Scientist: The target is signal peptidase I from Candidatus Spechtbacteria: MAWKLSPIFKYTVRGNSMEPTFFEGDSVIVNRLAYLFKKPKKNDVIILKYPKNKKREIMKRIQRVTHKSYFLVGDNVIQSTDSRHFGLVQKESIIGKVTEN

The starting antibody Fv, with heavy (HC) and light (LC) chains each numbered sequentially, is: VH: EVQLQESGPSLVKPSQTLSLTCSVTGDSVSNGMWSWIRKFPGNKLEYMGYIAPFGRVNYHPSLKSRISITRDTSKNQYYLQLNSVTTEDTATYYCASTLNFVWGAGTTVTVSS VL: DIVLTQSPATLSVTPGDSVSLSCRASQSVGRNFHWYQQKSHESPRLLIKYADILESGIPSRFSGSGSGTDFTLSINSVETEDFGMYFCQQMRKRLFTFGGGTKLEIK

In silico complex, binder last:
């Protein structure tokens, strides 16, 4: 519980779905509050709950926005499980936006 | 459609700093990976480095002591600085969008007295 | 660093010939491997991405194959517009690297 109190947290990249942008072990800063007053938009990099296992967190890029749903793609198009496989996701699945701070 | 264009001097004297600008249209420099690549006389390509989202840069190890890649999101431009150049830095310099596989037209820089 | 070795260095052909260009990686790059063409006084143009995916707008006479360490670019029935330099690139590991190039020239 204490680990999730911060509006901004460090995320360690796992797997290779965001290569060459991020390699496994890379650290990024995530803003949980990025979308309180702004809508997610194309090209944002986000952390979200994996649709098929909500205990798992994954990193993807928003390729397309359709109303309040988001089509996500990993930058490593040949080794990413993303919206091409699990469809559109809702904003409620988004944990936060990867930012520069 | 993403487009990139290099600009800067065509002649630089040894020991000076080479400064180049890449102007980008069709995408934001804040969103992707933006590279500098050079082609030497003799057609050898060298990946110099890139700037990626969220404060990440990566440089060729042989250039790390004298290279800087930066960006200005308000102008949608990114930049190469290469310090202490020698004649061996004579090359055609390209900016490129790594994720879109798109290159600029290139600018030839000669390092000569 | 991953070294990419292209062979041959020069390939002399007559239009209409079919040819293959080779690129070998010093360690596995999986399929994170790309082919570019560069004609005189032009910037490089992507031909094949991820070893075998033809880029939009590239003629179907171009194709790619391979995985891991051994990669091939094939041109079926070379046309006069195909002469120039060909480079391979890997993006599996930082530092990203290019091969030394193959010059395709008219016999």

Colleague: Every structure and binding outcome here is computed, not measured.

Scientist: The first trial makes HC N31T and P53L, in CDR-H1 and CDR-H2, where the old residues rest against target N43 and T21 respectively. How does the interaction change?

Colleague: It's predicted to be enhanced, making this the current lead. T31 keeps N43 and adds a backbone hydrogen bond to target R61, while L53 lies against target F22. Leucine plausibly suits that aromatic neighbor, though either mutation could be responsible.

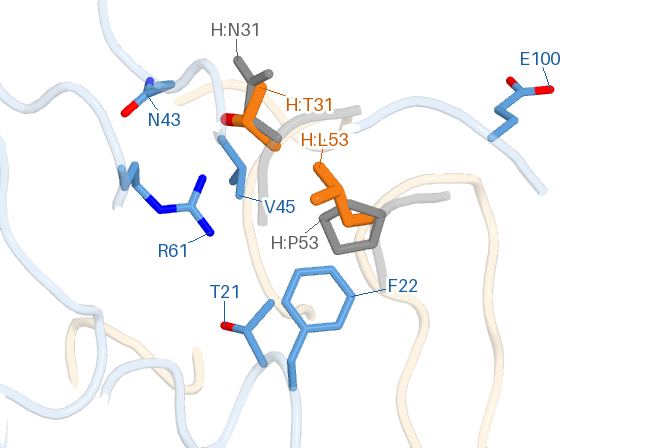
HC N31T and P53L near target T21, F22, N43 and R61, with old side chains gray, new ones orange and target residues blue. Throughout, dashed lines are the polar contacts of just the one model drawn; the text goes by what most predictions agree on, which may be fewer bonds.

Scientist: HC T98, in CDR-H3, only grazes target P20. Suppose it becomes valine, T98V?

Colleague: Binding would likely improve, so V98 is kept. It still just grazes P20, so contacts don't explain the gain; perhaps a methyl suits this spot better than a hydroxyl.

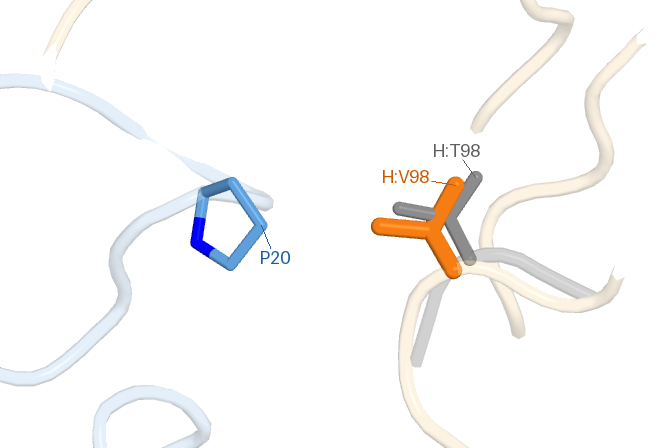
HC T98V beside target P20.

Scientist: HC W34 has no stable target contact, and LC M91 brushes target P20. Is binding preserved with HC W34Y and LC M91Q?

Colleague: Preserved and improved, by prediction, and both are carried forward. Y34 stays off the target, Q91 brushes target P20 and F23, and HC M33 loses target T21. None of that clearly explains it.

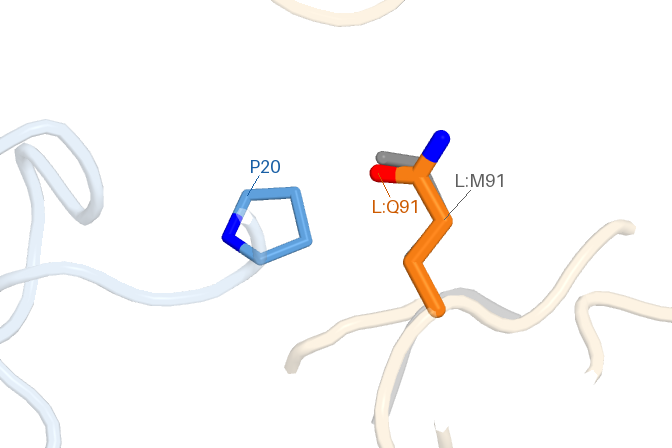
LC M91Q beside target P20.

Scientist: HC V29, in CDR-H1, doesn't engage the target. Would V29I help or hurt?

Colleague: Neither, in the model, so valine stays. Isoleucine makes no lasting contact either.

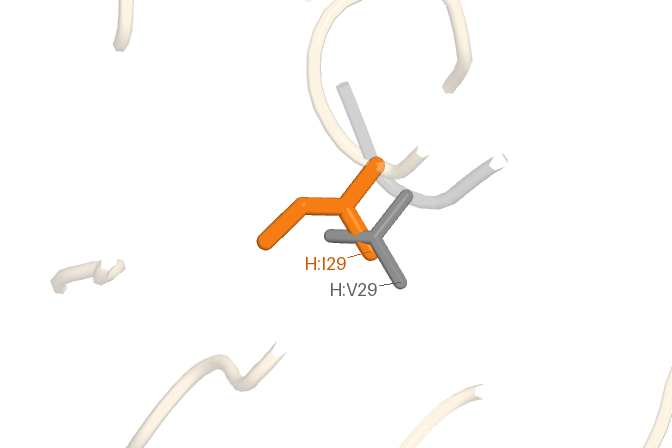
HC V29I, with no target residue close enough to draw.

Scientist: HC R56 hydrogen-bonds to target N101 and the backbone of S27, while LC I53 skims target I78. Do HC R56P and LC I53L give a stronger partner than the current lead?

Colleague: No, a predicted weaker one, so both are dropped. LC L53 still skims I78, but P56 loses both bonds. Proline's inability to donate hydrogen bonds is the likelier cause.

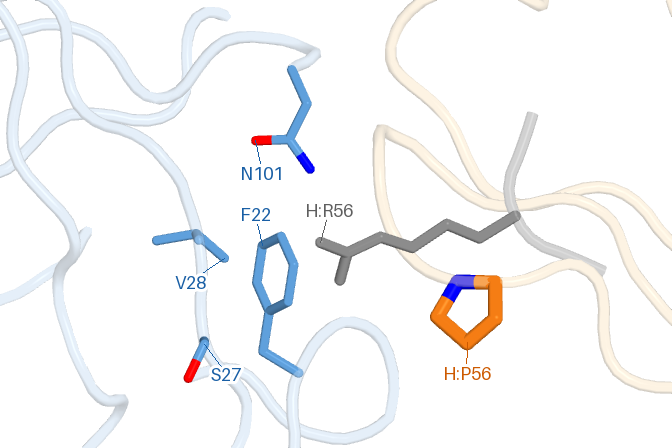
HC R56P near target F22, S27, V28 and N101.

Scientist: HC M33 sits against target P20, and HC A52 has no steady contact. Do M33V and A52N hurt or help?

Colleague: They're predicted to help, and both join the current lead. V33 covers target P20 and T21, while N52 nestles against T21 and hydrogen-bonds to its backbone. HC F54 also gains target F22, and framework HC R71 forms a salt bridge with target E100. A compact hydrophobe and an amide seem to fit this target loop together.

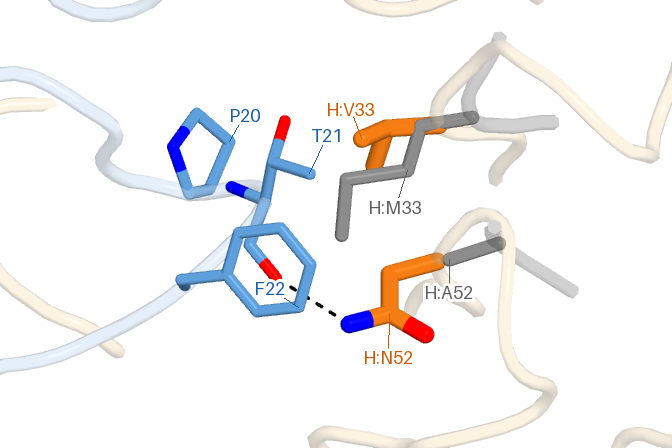
HC M33V and A52N beside target P20, T21 and F22.

Scientist: HC N58 lightly touches target F23. How does N58D alter the interaction?

Colleague: It's diminished in the prediction, so asparagine stays. D58 loses that touch, and the HC N52 bond to target T21 disappears. Negative charge may be unwelcome near an already acidic surface.

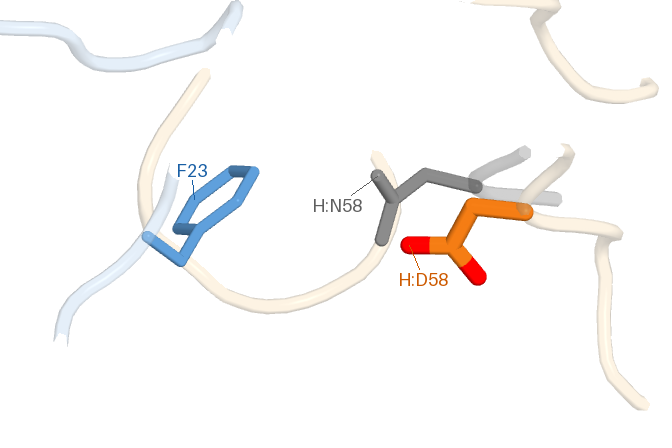
HC N58D near target F23.

Scientist: Suppose we make HC R56K, at the residue bonding to target S27 and N101, with LC F96L, whose ring rests on target P20?

Colleague: Probably little change in binding, and neither is kept. K56 bonds to the backbone of N101, while L96 leaves P20. New contacts from HC N52 and F54 to N101 may offset the losses.

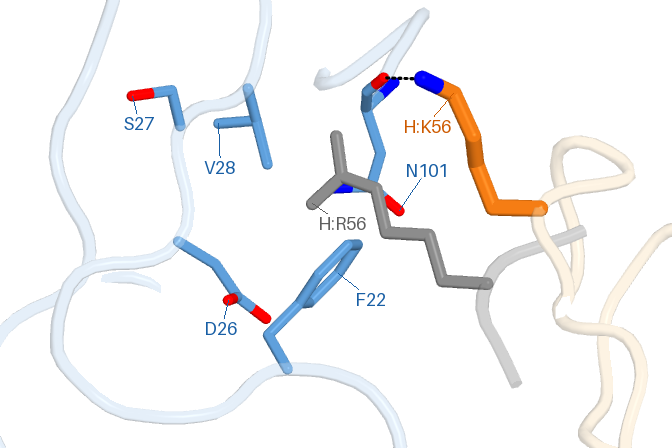
HC R56K near target D26, S27 and N101.

Scientist: HC L53 contacts target F22, and HC F54 lies among target F22, V98, T99 and E100. Is binding preserved with L53T and F54Y?

Colleague: No, predicted binding is reduced, and both are discarded. T53 trades F22 for a hydrogen bond to target R61. Y54 keeps the ring's contacts, adding target V45 and a bond to the V98 backbone. Those polar groups may not repay the cost of shedding water.

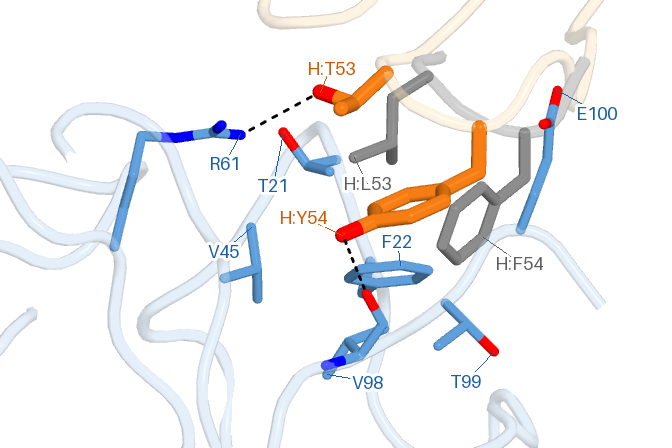
HC L53T and F54Y among target F22, V45, R61 and V98.

Scientist: Would HC V98F, at the valine grazing target P20, help or hurt?

Colleague: Hurt, in the model, so valine remains. F98 gets no better hold on P20, while HC V33 loses P20 and HC N52 loses its bond to target T21. The bulk probably unsettles its neighbors.

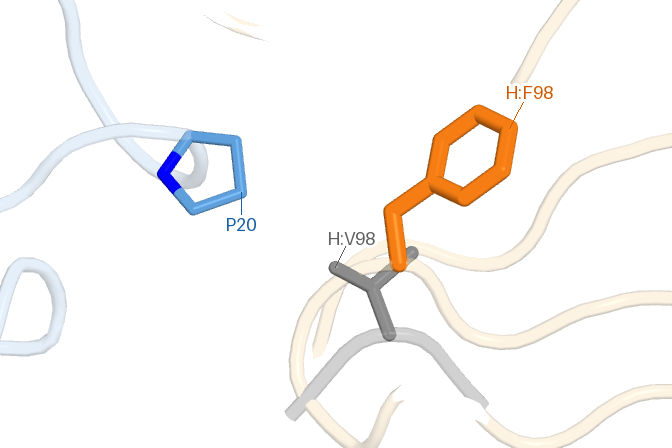
HC V98F beside target P20.

Scientist: HC D27, in CDR-H1, brushes target N43. Does D27Y make a stronger partner?

Colleague: No, a computationally equivalent one, which isn't adopted. Y27 leans on N43 and hydrogen-bonds to it, but that contact apparently adds little.

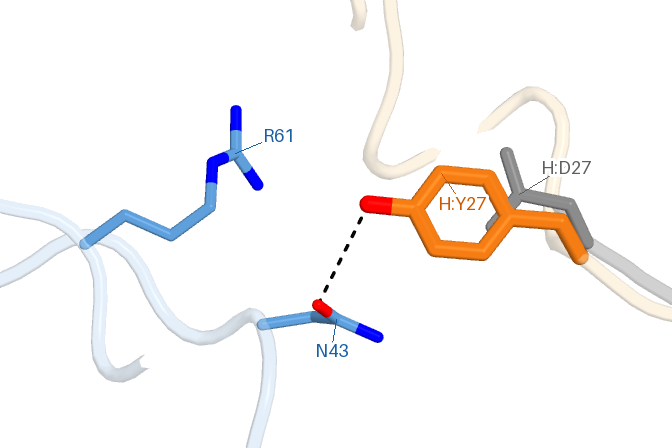
HC D27Y near target N43 and R61.

Scientist: HC L53 presses on target F22, and LC R94 on target F23. Do HC L53A and LC R94K hurt or help?

Colleague: They're expected to hurt, so the current lead stands. K94 still reaches F23, but A53 loses hold of the target. As with threonine, lost hydrophobic cover of F22 is the suspect, though neither trial isolates it.

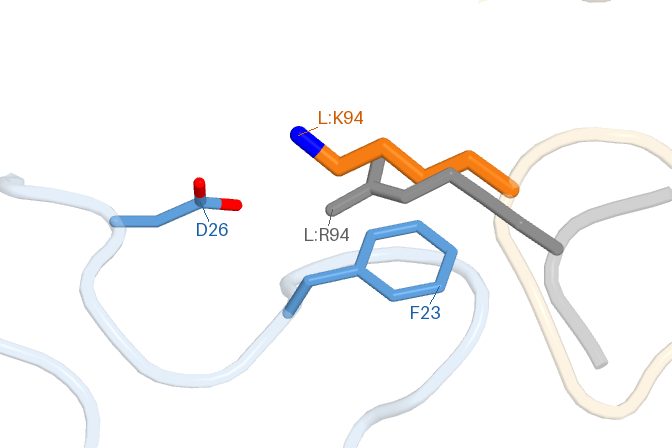
LC R94K near target F23 and D26.

Scientist: Neither HC N100 nor LC F33 steadily contacts the target. What do HC N100S and LC F33L do to the interaction?

Colleague: They leave it essentially unaltered in the model and aren't retained. Both new residues stay off the target too.

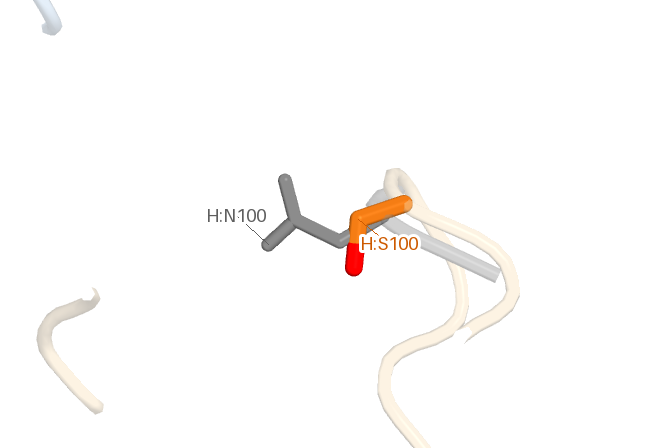
HC N100S, with no target residue close enough to draw.

Scientist: Suppose we make HC F54M, replacing the ring against target F22 and V98 to E100, with LC N32Y, where asparagine meets target I78?

Colleague: Predicted binding barely moves, so neither is kept. M54 holds F22, V98 and T99 and adds target V28 and I29. Y32 keeps I78 and hydrogen-bonds to target N76 and Q79. Lost HC bonds to target T21 and N101 may cancel those gains.

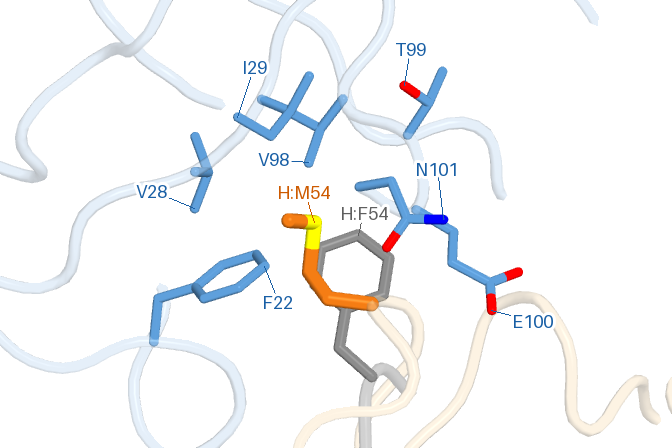
HC F54M among target F22, V28, I29, V98 and T99.

Scientist: LC R31, in CDR-L1, lies against target I78. Is binding preserved with R31S?

Colleague: Essentially preserved, by prediction, and arginine stays. Serine hardly reaches I78, suggesting that contact is dispensable.

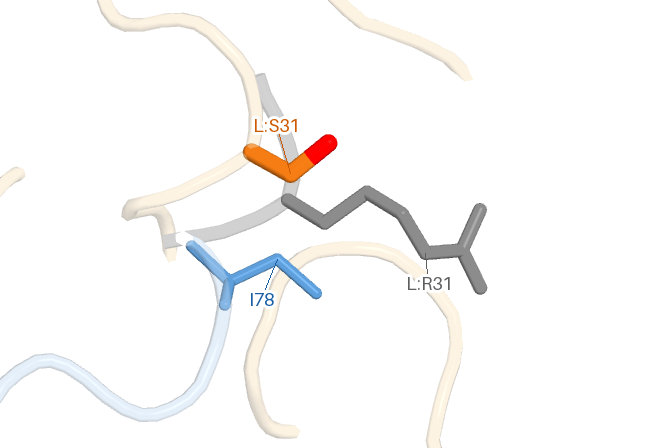
LC R31S beside target I78.

Scientist: HC V33 covers target P20 and T21, and LC Y50 covers target V77 and I78. Would HC V33A with LC Y50H help or hurt?

Colleague: Hurt, the model says, and both are dropped. A33 loses its contacts and H50 keeps only I78. Smaller side chains probably leave these patches poorly covered, though the blame can't be divided.

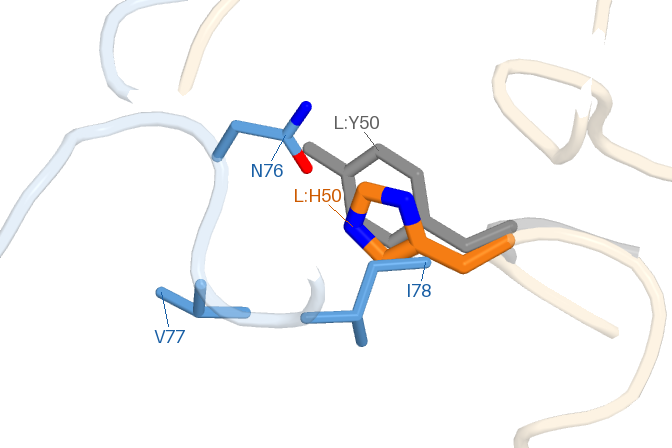
LC Y50H near target N76, V77 and I78, with the old binder laid onto the new pose.

Scientist: HC L99, in CDR-H3, rests against target D75. Does L99R, with LC Y50L at the tyrosine over target V77 and I78, give a stronger partner?

Colleague: No, a far weaker one by prediction, so neither is kept. R99 hydrogen-bonds to target N43 but crowds against target R61, and L50 loses V77. Repulsion between the arginines probably contributes, and HC bonds to target T21 and S27 also vanish.

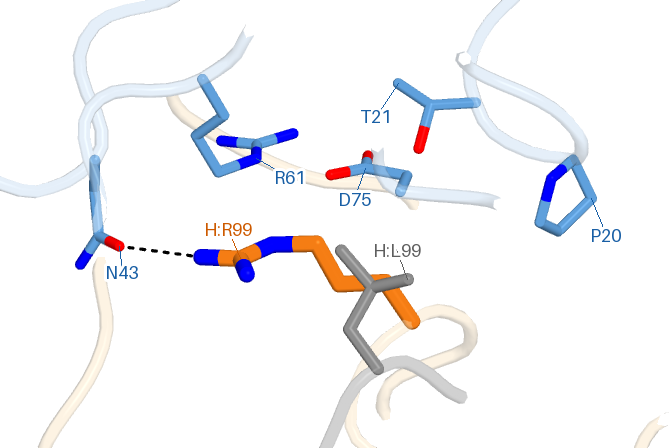
HC L99R near target N43, R61 and D75.

Scientist: Which design is best overall?

Colleague: The one carrying HC N31T, M33V, W34Y, A52N, P53L and T98V with LC M91Q. Its modeled interface is confident, and it's predicted to bind far better than the start: VH: EVQLQESGPSLVKPSQTLSLTCSVTGDSVSTGVYSWIRKFPGNKLEYMGYINLFGRVNYHPSLKSRISITRDTSKNQYYLQLNSVTTEDTATYYCASVLNFVWGAGTTVTVSS VL: DIVLTQSPATLSVTPGDSVSLSCRASQSVGRNFHWYQQKSHESPRLLIKYADILESGIPSRFSGSGSGTDFTLSINSVETEDFGMYFCQQQRKRLFTFGGGTKLEIK

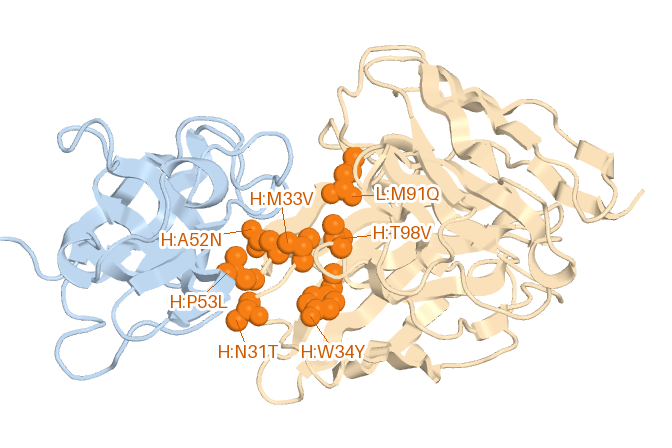
The final complex, target pale blue and binder pale orange, with side chains that differ from the start as orange spheres.

Scientist: So what does this target want from a binder?

Colleague: The predictions favor close packing around target P20 to F23, with hydrogen bonds to exposed backbone. That means valine at HC 33, asparagine at HC 52 for target T21, and sizeable hydrophobes at HC 53 and 54 over target F22. They also favor a long hydrogen-bond donor at HC 56, a small hydrophobe at HC 98, and tyrosine at LC 50 over target V77 and I78. HC T31 meeting target N43 and R61, and HC R71 pairing with target E100, complete the modeled grip.

With the caution that many mutations came in pairs, they argue against proline at HC 56, aspartate at HC 58, bulk at HC 98, shrinking HC 33, HC 53 or LC 50, and above all a positive charge at HC 99 beside target R61.